The target is a gp53-like domain-containing protein from Klebsiella pneumoniae, possibly a single domain of it. The binding site is a surface made mostly of β-strands, with loops at its edges.

Target sequence: MIINGARRVLYIQWGGFTGTTDSSGSNGIYENSNITVTWPVAFPNAVFQVITGGSSDVSGVGQQEMAWSLAKTKTYGVFGFQCRTPNASMTGSYLVIGY

Starting binder: QENPEAITVKLHVFEPTKNGLPQYALEIEPTEDPDELEVVLKVVYKRLLKSAKDKKELKQAKFFKPKLKIALKQVFKQLQ

Co-folded model of the target and the binder:
Amino acid sequence: MIINGARRVLYIQWGGFTGTTDSSGSNGIYENSNITVTWPVAFPNAVFQVITGGSSDVSGVGQQEMAWSLAKTKTYGVFGFQCRTPNASMTGSYLVIGY
Amino acid sequence: QENPEAITVKLHVFEPTKNGLPQYALEIEPTEDPDELEVVLKVVYKRLLKSAKDKKELKQAKFFKPKLKIALKQVFKQLQ
């Protein structure tokens, strides 16, 4: 693939991450925004996009469950979770695209 | 199996690190033709499904499919 005038490999990486929502919350939504994931392979040049999703885990009450990407670099990403349950274990998934 | 001759794909599987969750990387050398989006999508999705080790990971792979399509469209548009 030619990217910025050079032949390059497209990298697509994916995996899981976990976290626990906080105890205090805001407006009935509890979150954790401090989850760092080191990419399995550092991108040589740049990240195009990060896709993420998550759910409360084992407890299974899926109301207002969300995950999001807060930062992305060639070597790592930062993610967050939220749901309506304090101190909830959550599992997220990411898919990151770059070169 | 239909393997486009112009696309080279290499899957790397990494051992779980700290939290015991598996991580994967796929190296793709797609064609120079930007109309190959659907071919790339099929290849990536096939590998996502193949990497899934249980029903939970399979559900997550299916959850990613529509999001992956949107993301790849944006990446290909950015390469214009």

The second strand of this 80-residue minibinder paired with the target backbone at Leu10, Ile12 and Trp14, and the loop before it lay over target Gly15 to Thr18. Its first helix covered target Trp14, and its second crossed target Ile51, Ser93 and Leu95. All structures and binding outcomes here were predicted by computer, not measured. Each round was compared with the parent, the best design up to that point.

## Round 1

The mutation p.Ala25Lys replaced a small residue on the pairing strand that rested against target Gln13. Predicted binding was essentially unchanged, and the parent stayed. Lysine also reached target Val41, suggesting room for a longer side chain but little reward for length.

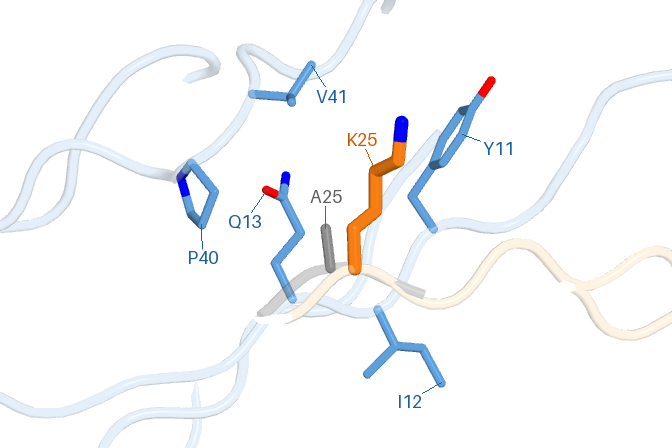
The mutation p.Ala25Lys near target Gln13 and Val41, with the old side chain gray, the new one orange and target residues blue. Here and below, any dashes link polar atoms that lie close in one sampled model; the description keeps to bonds found in a majority of the models.

## Round 2

In the binder's loop, p.Phe14Gly removed a ring that lay on target Pro40 and Val41. The modelled interface improved, and this became the parent. Glycine only grazed Pro40, but binder Pro22 gained a backbone hydrogen bond with target Gly16, and binder Gln23 moved its bond from the Gly16 backbone to that of target Thr38. Losing the ring may have let the loop settle differently.

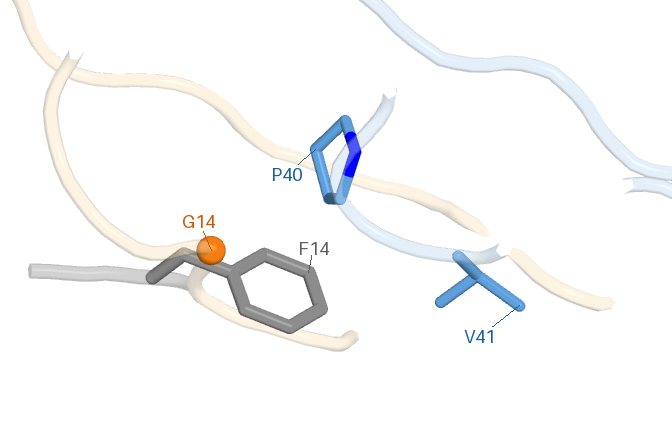
The mutation p.Phe14Gly beside target Pro40 and Val41.

## Round 3

On the pairing strand, p.Glu27Asn shortened and neutralized a residue lying across target Val9 and Tyr11. The predicted effect was negative, so it was dropped. Asparagine touched the same residues, leaving no clear explanation in the contacts.

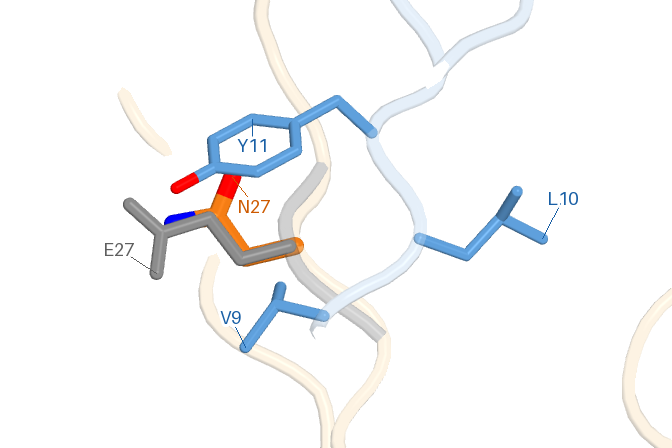
The mutation p.Glu27Asn with target Val9, Leu10 and Tyr11.

## Round 4

Near the binder's C-terminus, p.Leu79Ala trimmed a side chain touching target Met1, Ile2 and Ile3. The variant performed about like the parent in silico and was not kept. Alanine still met Met1 and Ile3, so bulk seemed dispensable here.

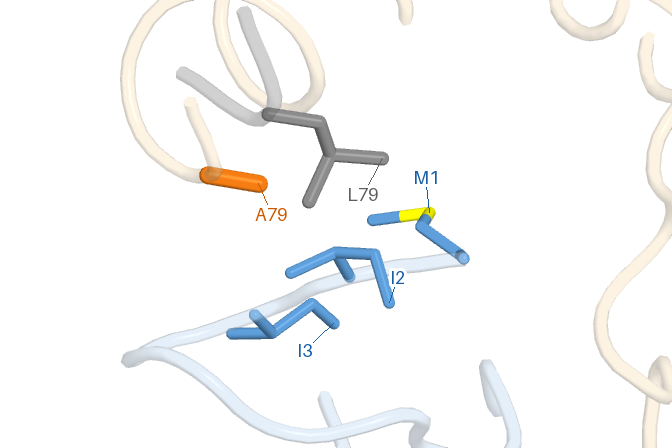
The mutation p.Leu79Ala beside target Met1, Ile2 and Ile3.

## Round 5

Next came p.Ala25Thr + p.Val75Thr. Ala25 now touched target Gln13, Pro40 and Val41, while Val75, on the second helix, met target Phe48. Predicted binding was stronger, and both were carried forward. Thr25 hydrogen-bonded to Gln13, and Thr75 stayed against Phe48. Threonine suits a strand and offers a hydroxyl, a plausible source of the gain, though neither mutation was tested alone.

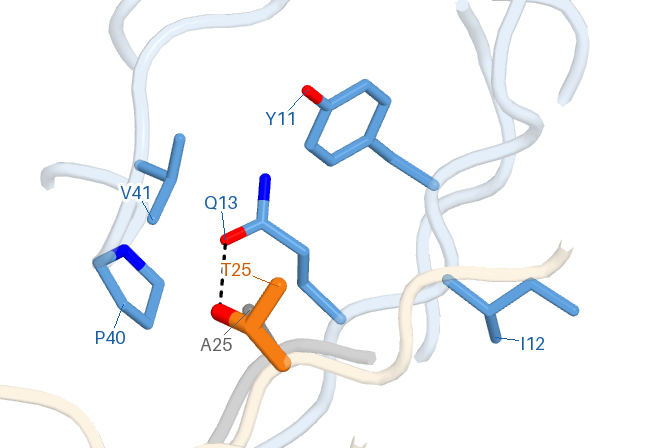
The mutation p.Ala25Thr near target Gln13, Pro40 and Val41.

## Round 6

On the second helix, p.Lys56Thr replaced a lysine that formed a salt bridge with target Asp57. It was predicted to impair binding and was discarded. Threonine made no lasting target contact, probably lacking both the reach and the charge for that acidic loop residue.

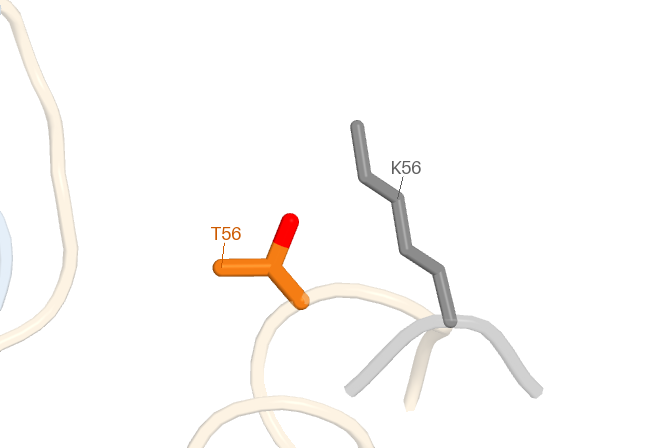
The mutation p.Lys56Thr, with the old binder laid onto the new pose and no target residue close enough to draw.

## Round 7

This round combined p.Gln23Glu + p.Leu48Met + p.Lys56Thr + p.Leu79Ile. Gln23 hydrogen-bonded to target Tyr94 and the Thr38 backbone, and Leu48, on the first helix, touched target Trp14 and Leu95. Lys56 paired with target Asp57, and Leu79 met target Met1 and Ile3.

The combination underperformed in silico, leaving the parent in place. Glu23 and Thr56 lost steady contact, Met48 kept only Trp14, and Ile79 moved to target Phe48. The lost polar bonds were likely costs, and p.Lys56Thr had already been unfavorable alone.

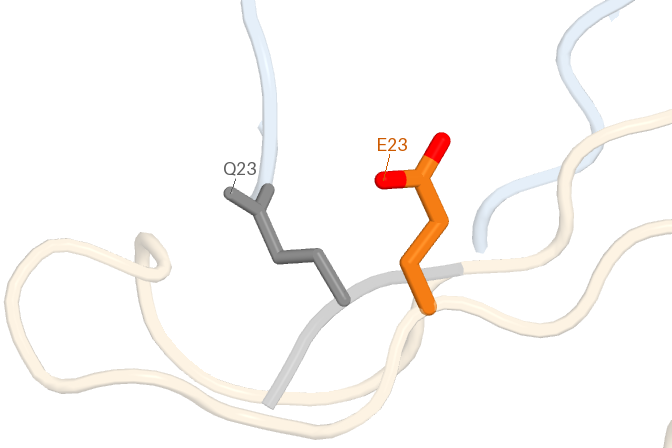
The mutation p.Gln23Glu, with the old binder superposed on the new pose and no target residue near enough to show.

## Round 8

Just before the pairing strand, p.Pro22Ser changed a loop residue that only brushed target Trp14, Gly15 and Gly16. The modelled interface deteriorated sharply, and proline was retained. Serine contacted Trp14, but the pose shifted, and binder Asn19 and Leu21 came away from target Thr18 and Gly16, respectively. Proline's rigid backbone had probably helped hold the loop in shape.

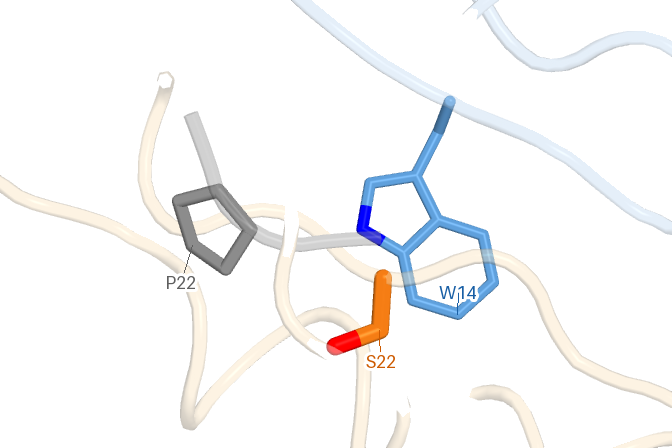
The mutation p.Pro22Ser by target Trp14, with the old binder laid onto the new pose.

## Round 9

With p.Gln23His, a ring replaced the amide that lay on target Pro40 and bonded to target Tyr94 and the Thr38 backbone. Predicted binding was much weaker, so the parent stood. Histidine kept the Tyr94 bond but not the one to Thr38, and binder Leu21 left target Phe17 and Thr18. Glutamine's flexible amide apparently bridged the two partners better.

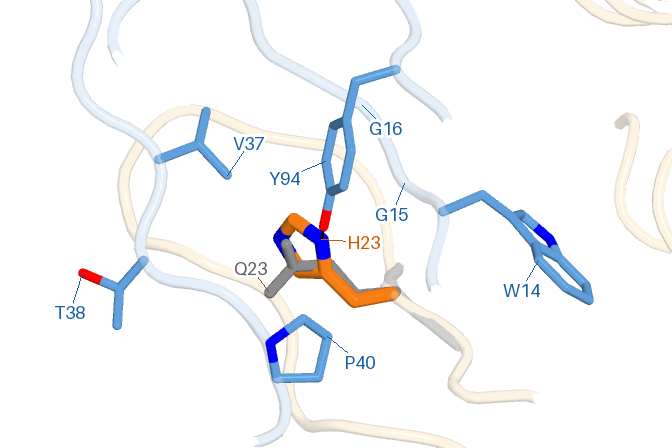
The mutation p.Gln23His among target Thr38, Pro40 and Tyr94.

## Round 10

The mutation p.Glu15Ile altered a loop residue with no persistent target contact. Its predicted effect was strongly negative, and it was set aside. Isoleucine made no such contact either, but binder Asn19 and Leu21 exchanged packing on target Phe17 and Thr18 for backbone hydrogen bonds with target Gly16 and Thr18. An indirect effect on loop shape is possible.

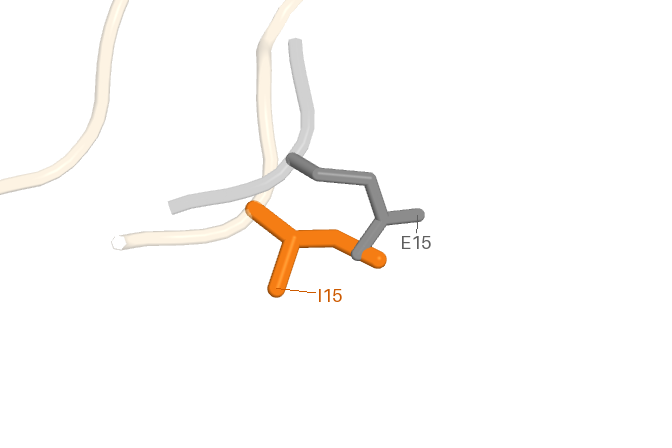
The mutation p.Glu15Ile, with no target residue close enough to draw.

## Round 11

In p.Gln23Glu + p.Leu79Val, the residues replaced were the glutamine bonded to target Thr38 and Tyr94 and the leucine on target Met1 and Ile3. The pair underperformed by a wide margin in silico and was dropped. Val79 kept its contacts and added target Phe48, whereas Glu23 only rested on target Pro40. Since position 79 had tolerated alanine, glutamate was the likelier cause: it cannot donate a hydrogen bond to a backbone carbonyl.

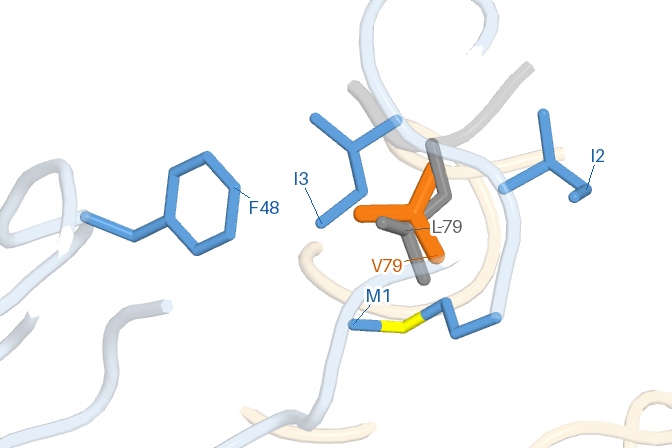
The mutation p.Leu79Val with target Met1, Ile3 and Phe48.

## Round 12

On the first helix, p.Glu36Arg reversed the charge of a residue that did not steadily touch the target. The predicted effect was neutral, and the parent stayed. Arginine found no partner either, consistent with a position outside the interface.

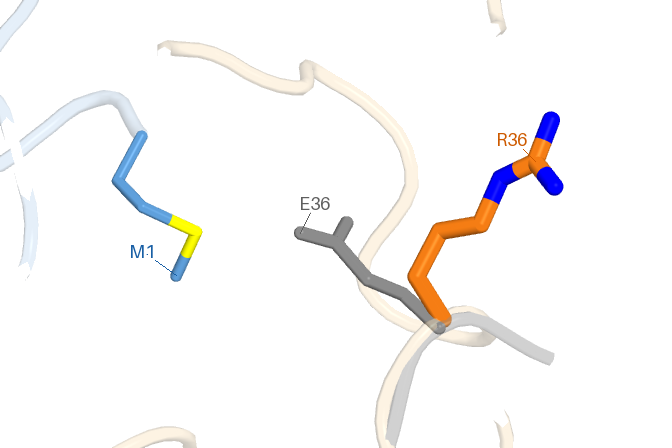
The mutation p.Glu36Arg, with target Met1 drawn.

## Round 13

The set p.Lys59Arg + p.Gln60Asn + p.Phe64Met + p.Leu79Ile mainly changed the second helix. Lys59 had no stable contact, Gln60 touched target Gly53 and Ser93, Phe64 covered target Ile51, Thr52, Ser93 and Tyr94, and Leu79 met target Met1 and Ile3.

Together they were predicted to improve binding, giving a new parent. Arg59 brushed target Ser55, Asn60 hydrogen-bonded to Ser93, Met64 exchanged Tyr94 for Gly53, and Ile79 added target Phe48. Binder Lys67 also bonded to the target Thr52 backbone. Slimmer side chains at 60 and 64 may have seated the helix better, but no single mutation can be credited.

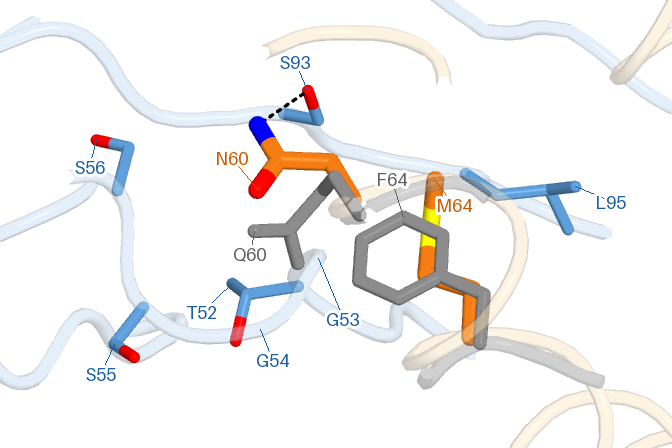
The mutations p.Phe64Met + p.Gln60Asn over target Thr52, Gly53 and Ser93.

## Round 14

This variant carried p.Glu27Trp + p.Asn60Phe + p.Leu68Tyr + p.Leu72Asn. Glu27 lay on target Val9 and Tyr11, Asn60 bonded to target Ser93, and Leu68 and Leu72 touched target Leu95 and Ile97, respectively. Predicted binding was far weaker, and none was kept. The binder could not be placed reliably, so its contacts were unreadable. Crowding by the aromatic rings, or a polar residue against Ile97, might have been responsible.

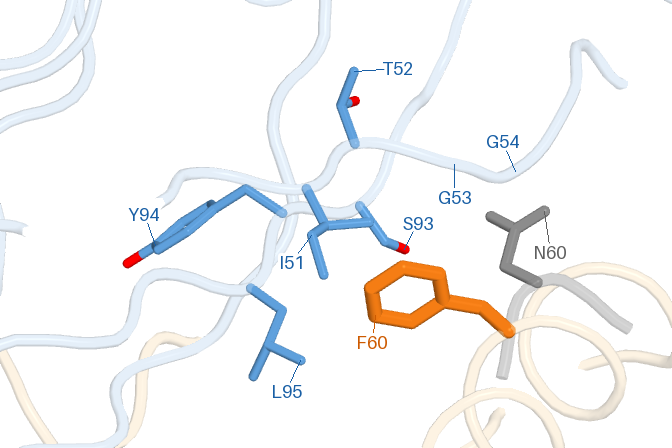
The mutation p.Asn60Phe near target Gly53, Gly54 and Ser93.

## Round 15

Back in the loop, p.Leu21His replaced a leucine lying over target Gly16, Phe17 and Thr18. It outperformed the parent in silico and took its place. Histidine kept that packing and hydrogen-bonded to Thr18, suggesting that this patch favors a side chain able to do both. Farther away, binder Lys56 gained a bond to target Thr91, and binder Arg59 a salt bridge to target Glu65.

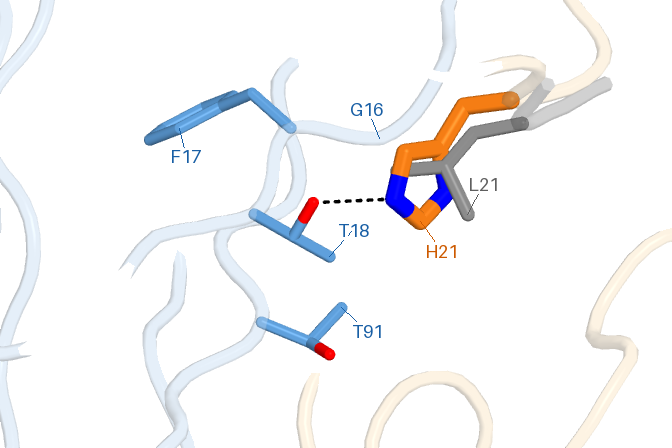
The mutation p.Leu21His over target Gly16, Phe17 and Thr18.

## Round 16

The mutations were p.Thr25Val + p.Ile28Leu + p.Asn60Gln + p.Gln74Arg. Thr25 bonded to target Gln13, Ile28 paired with the target Leu10 backbone, and Gln74 bonded to target Gln49. Asn60 now bonded to target Gly54, Ser55, Thr91 and Ser93.

The modelled interface deteriorated, so the parent remained. Leu28 kept the pairing and added packing, but Val25 and Arg74 lost their hydrogen bonds, and Gln60 kept only those to Gly54 and Ser93. The thinner polar network probably outweighed the added packing, though the individual costs are unknown.

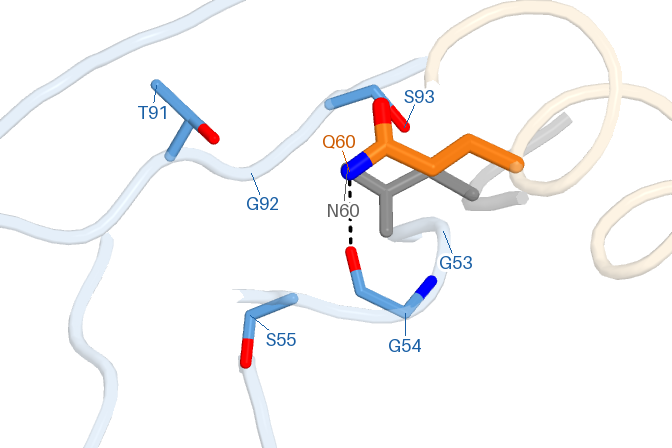
The mutation p.Asn60Gln near target Gly54, Ser55, Thr91 and Ser93.

## Round 17

With p.Arg59Glu, an acid replaced the arginine that bonded to target Ser55 and paired with target Glu65. Predicted binding was weaker, and arginine stayed. Glutamate merely grazed Ser55, and binder Lys56 lost its bonds to target Asp57 and Thr91. Repulsion from this acidic patch is a likely reason.

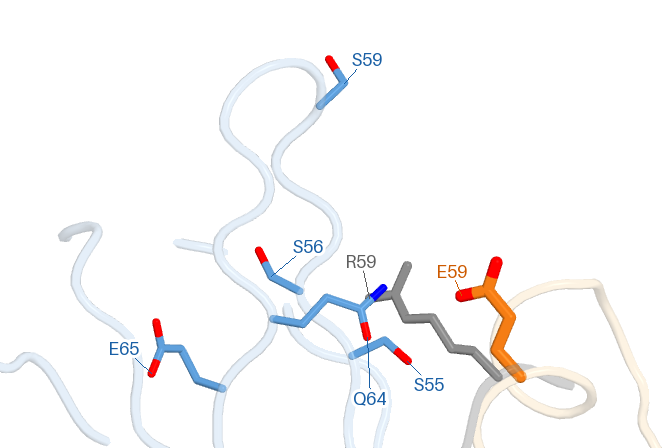
The mutation p.Arg59Glu near target Ser55 and Glu65.

## Round 18

At the binder's C-terminal end, p.Phe76Leu + p.Ile79Ala shrank a ring that skimmed target Leu10 and a side chain touching target Met1 and Phe48. The predicted effect was negative, and neither was adopted. Leu76 grazed Met1, while Ala79 traded Phe48 for target Ile3. Alanine had been tolerated in an earlier parent, and these small changes do not settle the cause.

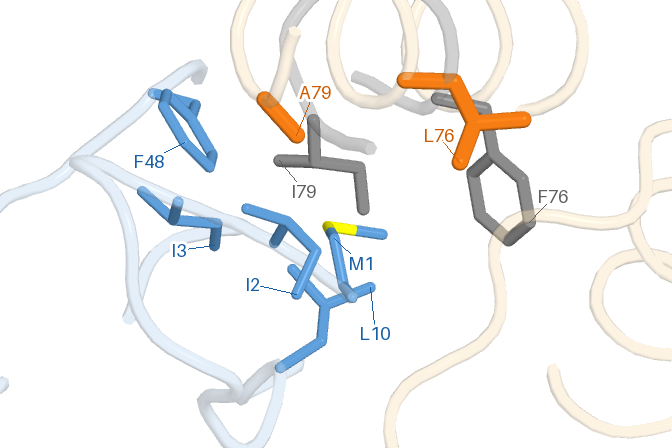
The mutations p.Ile79Ala + p.Phe76Leu with target Met1, Ile3, Leu10 and Phe48.

## Round 19

This round brought p.Leu48Val + p.Glu57Asn + p.Asn60Leu + p.Leu72Ile. Leu48 touched target Trp14, and Asn60 held its hydrogen bonds around target Ser55 and Ser93. Glu57 lightly met target Gly16, Thr91 and Ser93, as Leu72 did target Ile12 and Ile97.

The set was predicted to impair binding severely and was discarded. Val48 stayed on Trp14, Asn57 lost contact, and Ile72 grazed Ile97. Leu60 packed on Trp14 and Ser93, bonding only through its backbone to Ser93, and binder Lys56 no longer packed on target Ser55 to Asp57. Losing the amide at 60 plausibly loosened this region, though that mutation was not isolated.

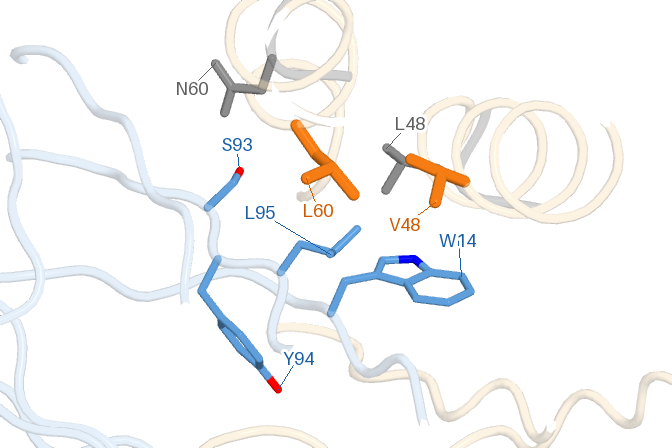
The mutations p.Asn60Leu + p.Leu48Val near target Trp14 and Ser93, with the old binder laid onto the new pose.

## What the predictions favor

The best design emerged in round 15 and carried p.Phe14Gly + p.Leu21His + p.Ala25Thr + p.Lys59Arg + p.Gln60Asn + p.Phe64Met + p.Val75Thr + p.Leu79Ile. Its predicted binding was far stronger than the starting binder's, and its interface was modelled with confidence.

Final binder: QENPEAITVKLHVGEPTKNGHPQYTLEIEPTEDPDELEVVLKVVYKRLLKSAKDKKELRNAKFMKPKLKIALKQTFKQIQ

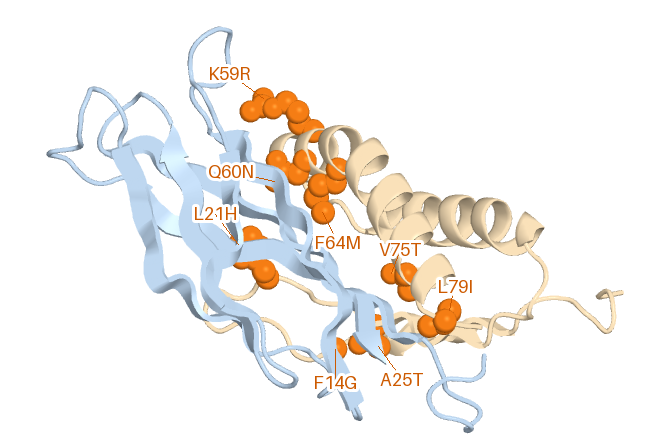
The whole final complex, with the target pale blue, the binder pale orange and side chains that differ from the start as orange spheres.

The predictions favored a binder strand paired with target Leu10 to Trp14, with binder Tyr24, Leu26 and Leu48 around Trp14, and binder Met64 and Leu68 on target Ile51 and Leu95. In the binder's loop, they favored glycine at 14, a rigid proline at 22, a histidine at 21 bonding to target Thr18, and a glutamine at 23 bridging target Thr38 and Tyr94. On the second helix, they favored long basic side chains at 56 and 59, facing target Asp57 and Glu65. A short amide at binder position 60 and a hydroxyl at 25 also appeared useful, though only within combined mutations.

The changes to avoid, by these predictions, were replacing binder Pro22 or Gln23, shortening the lysine at 56, placing an acid at 59, and introducing several bulky rings at once. Binder Glu15 and Glu27 were also best left alone, for reasons the contacts did not make clear.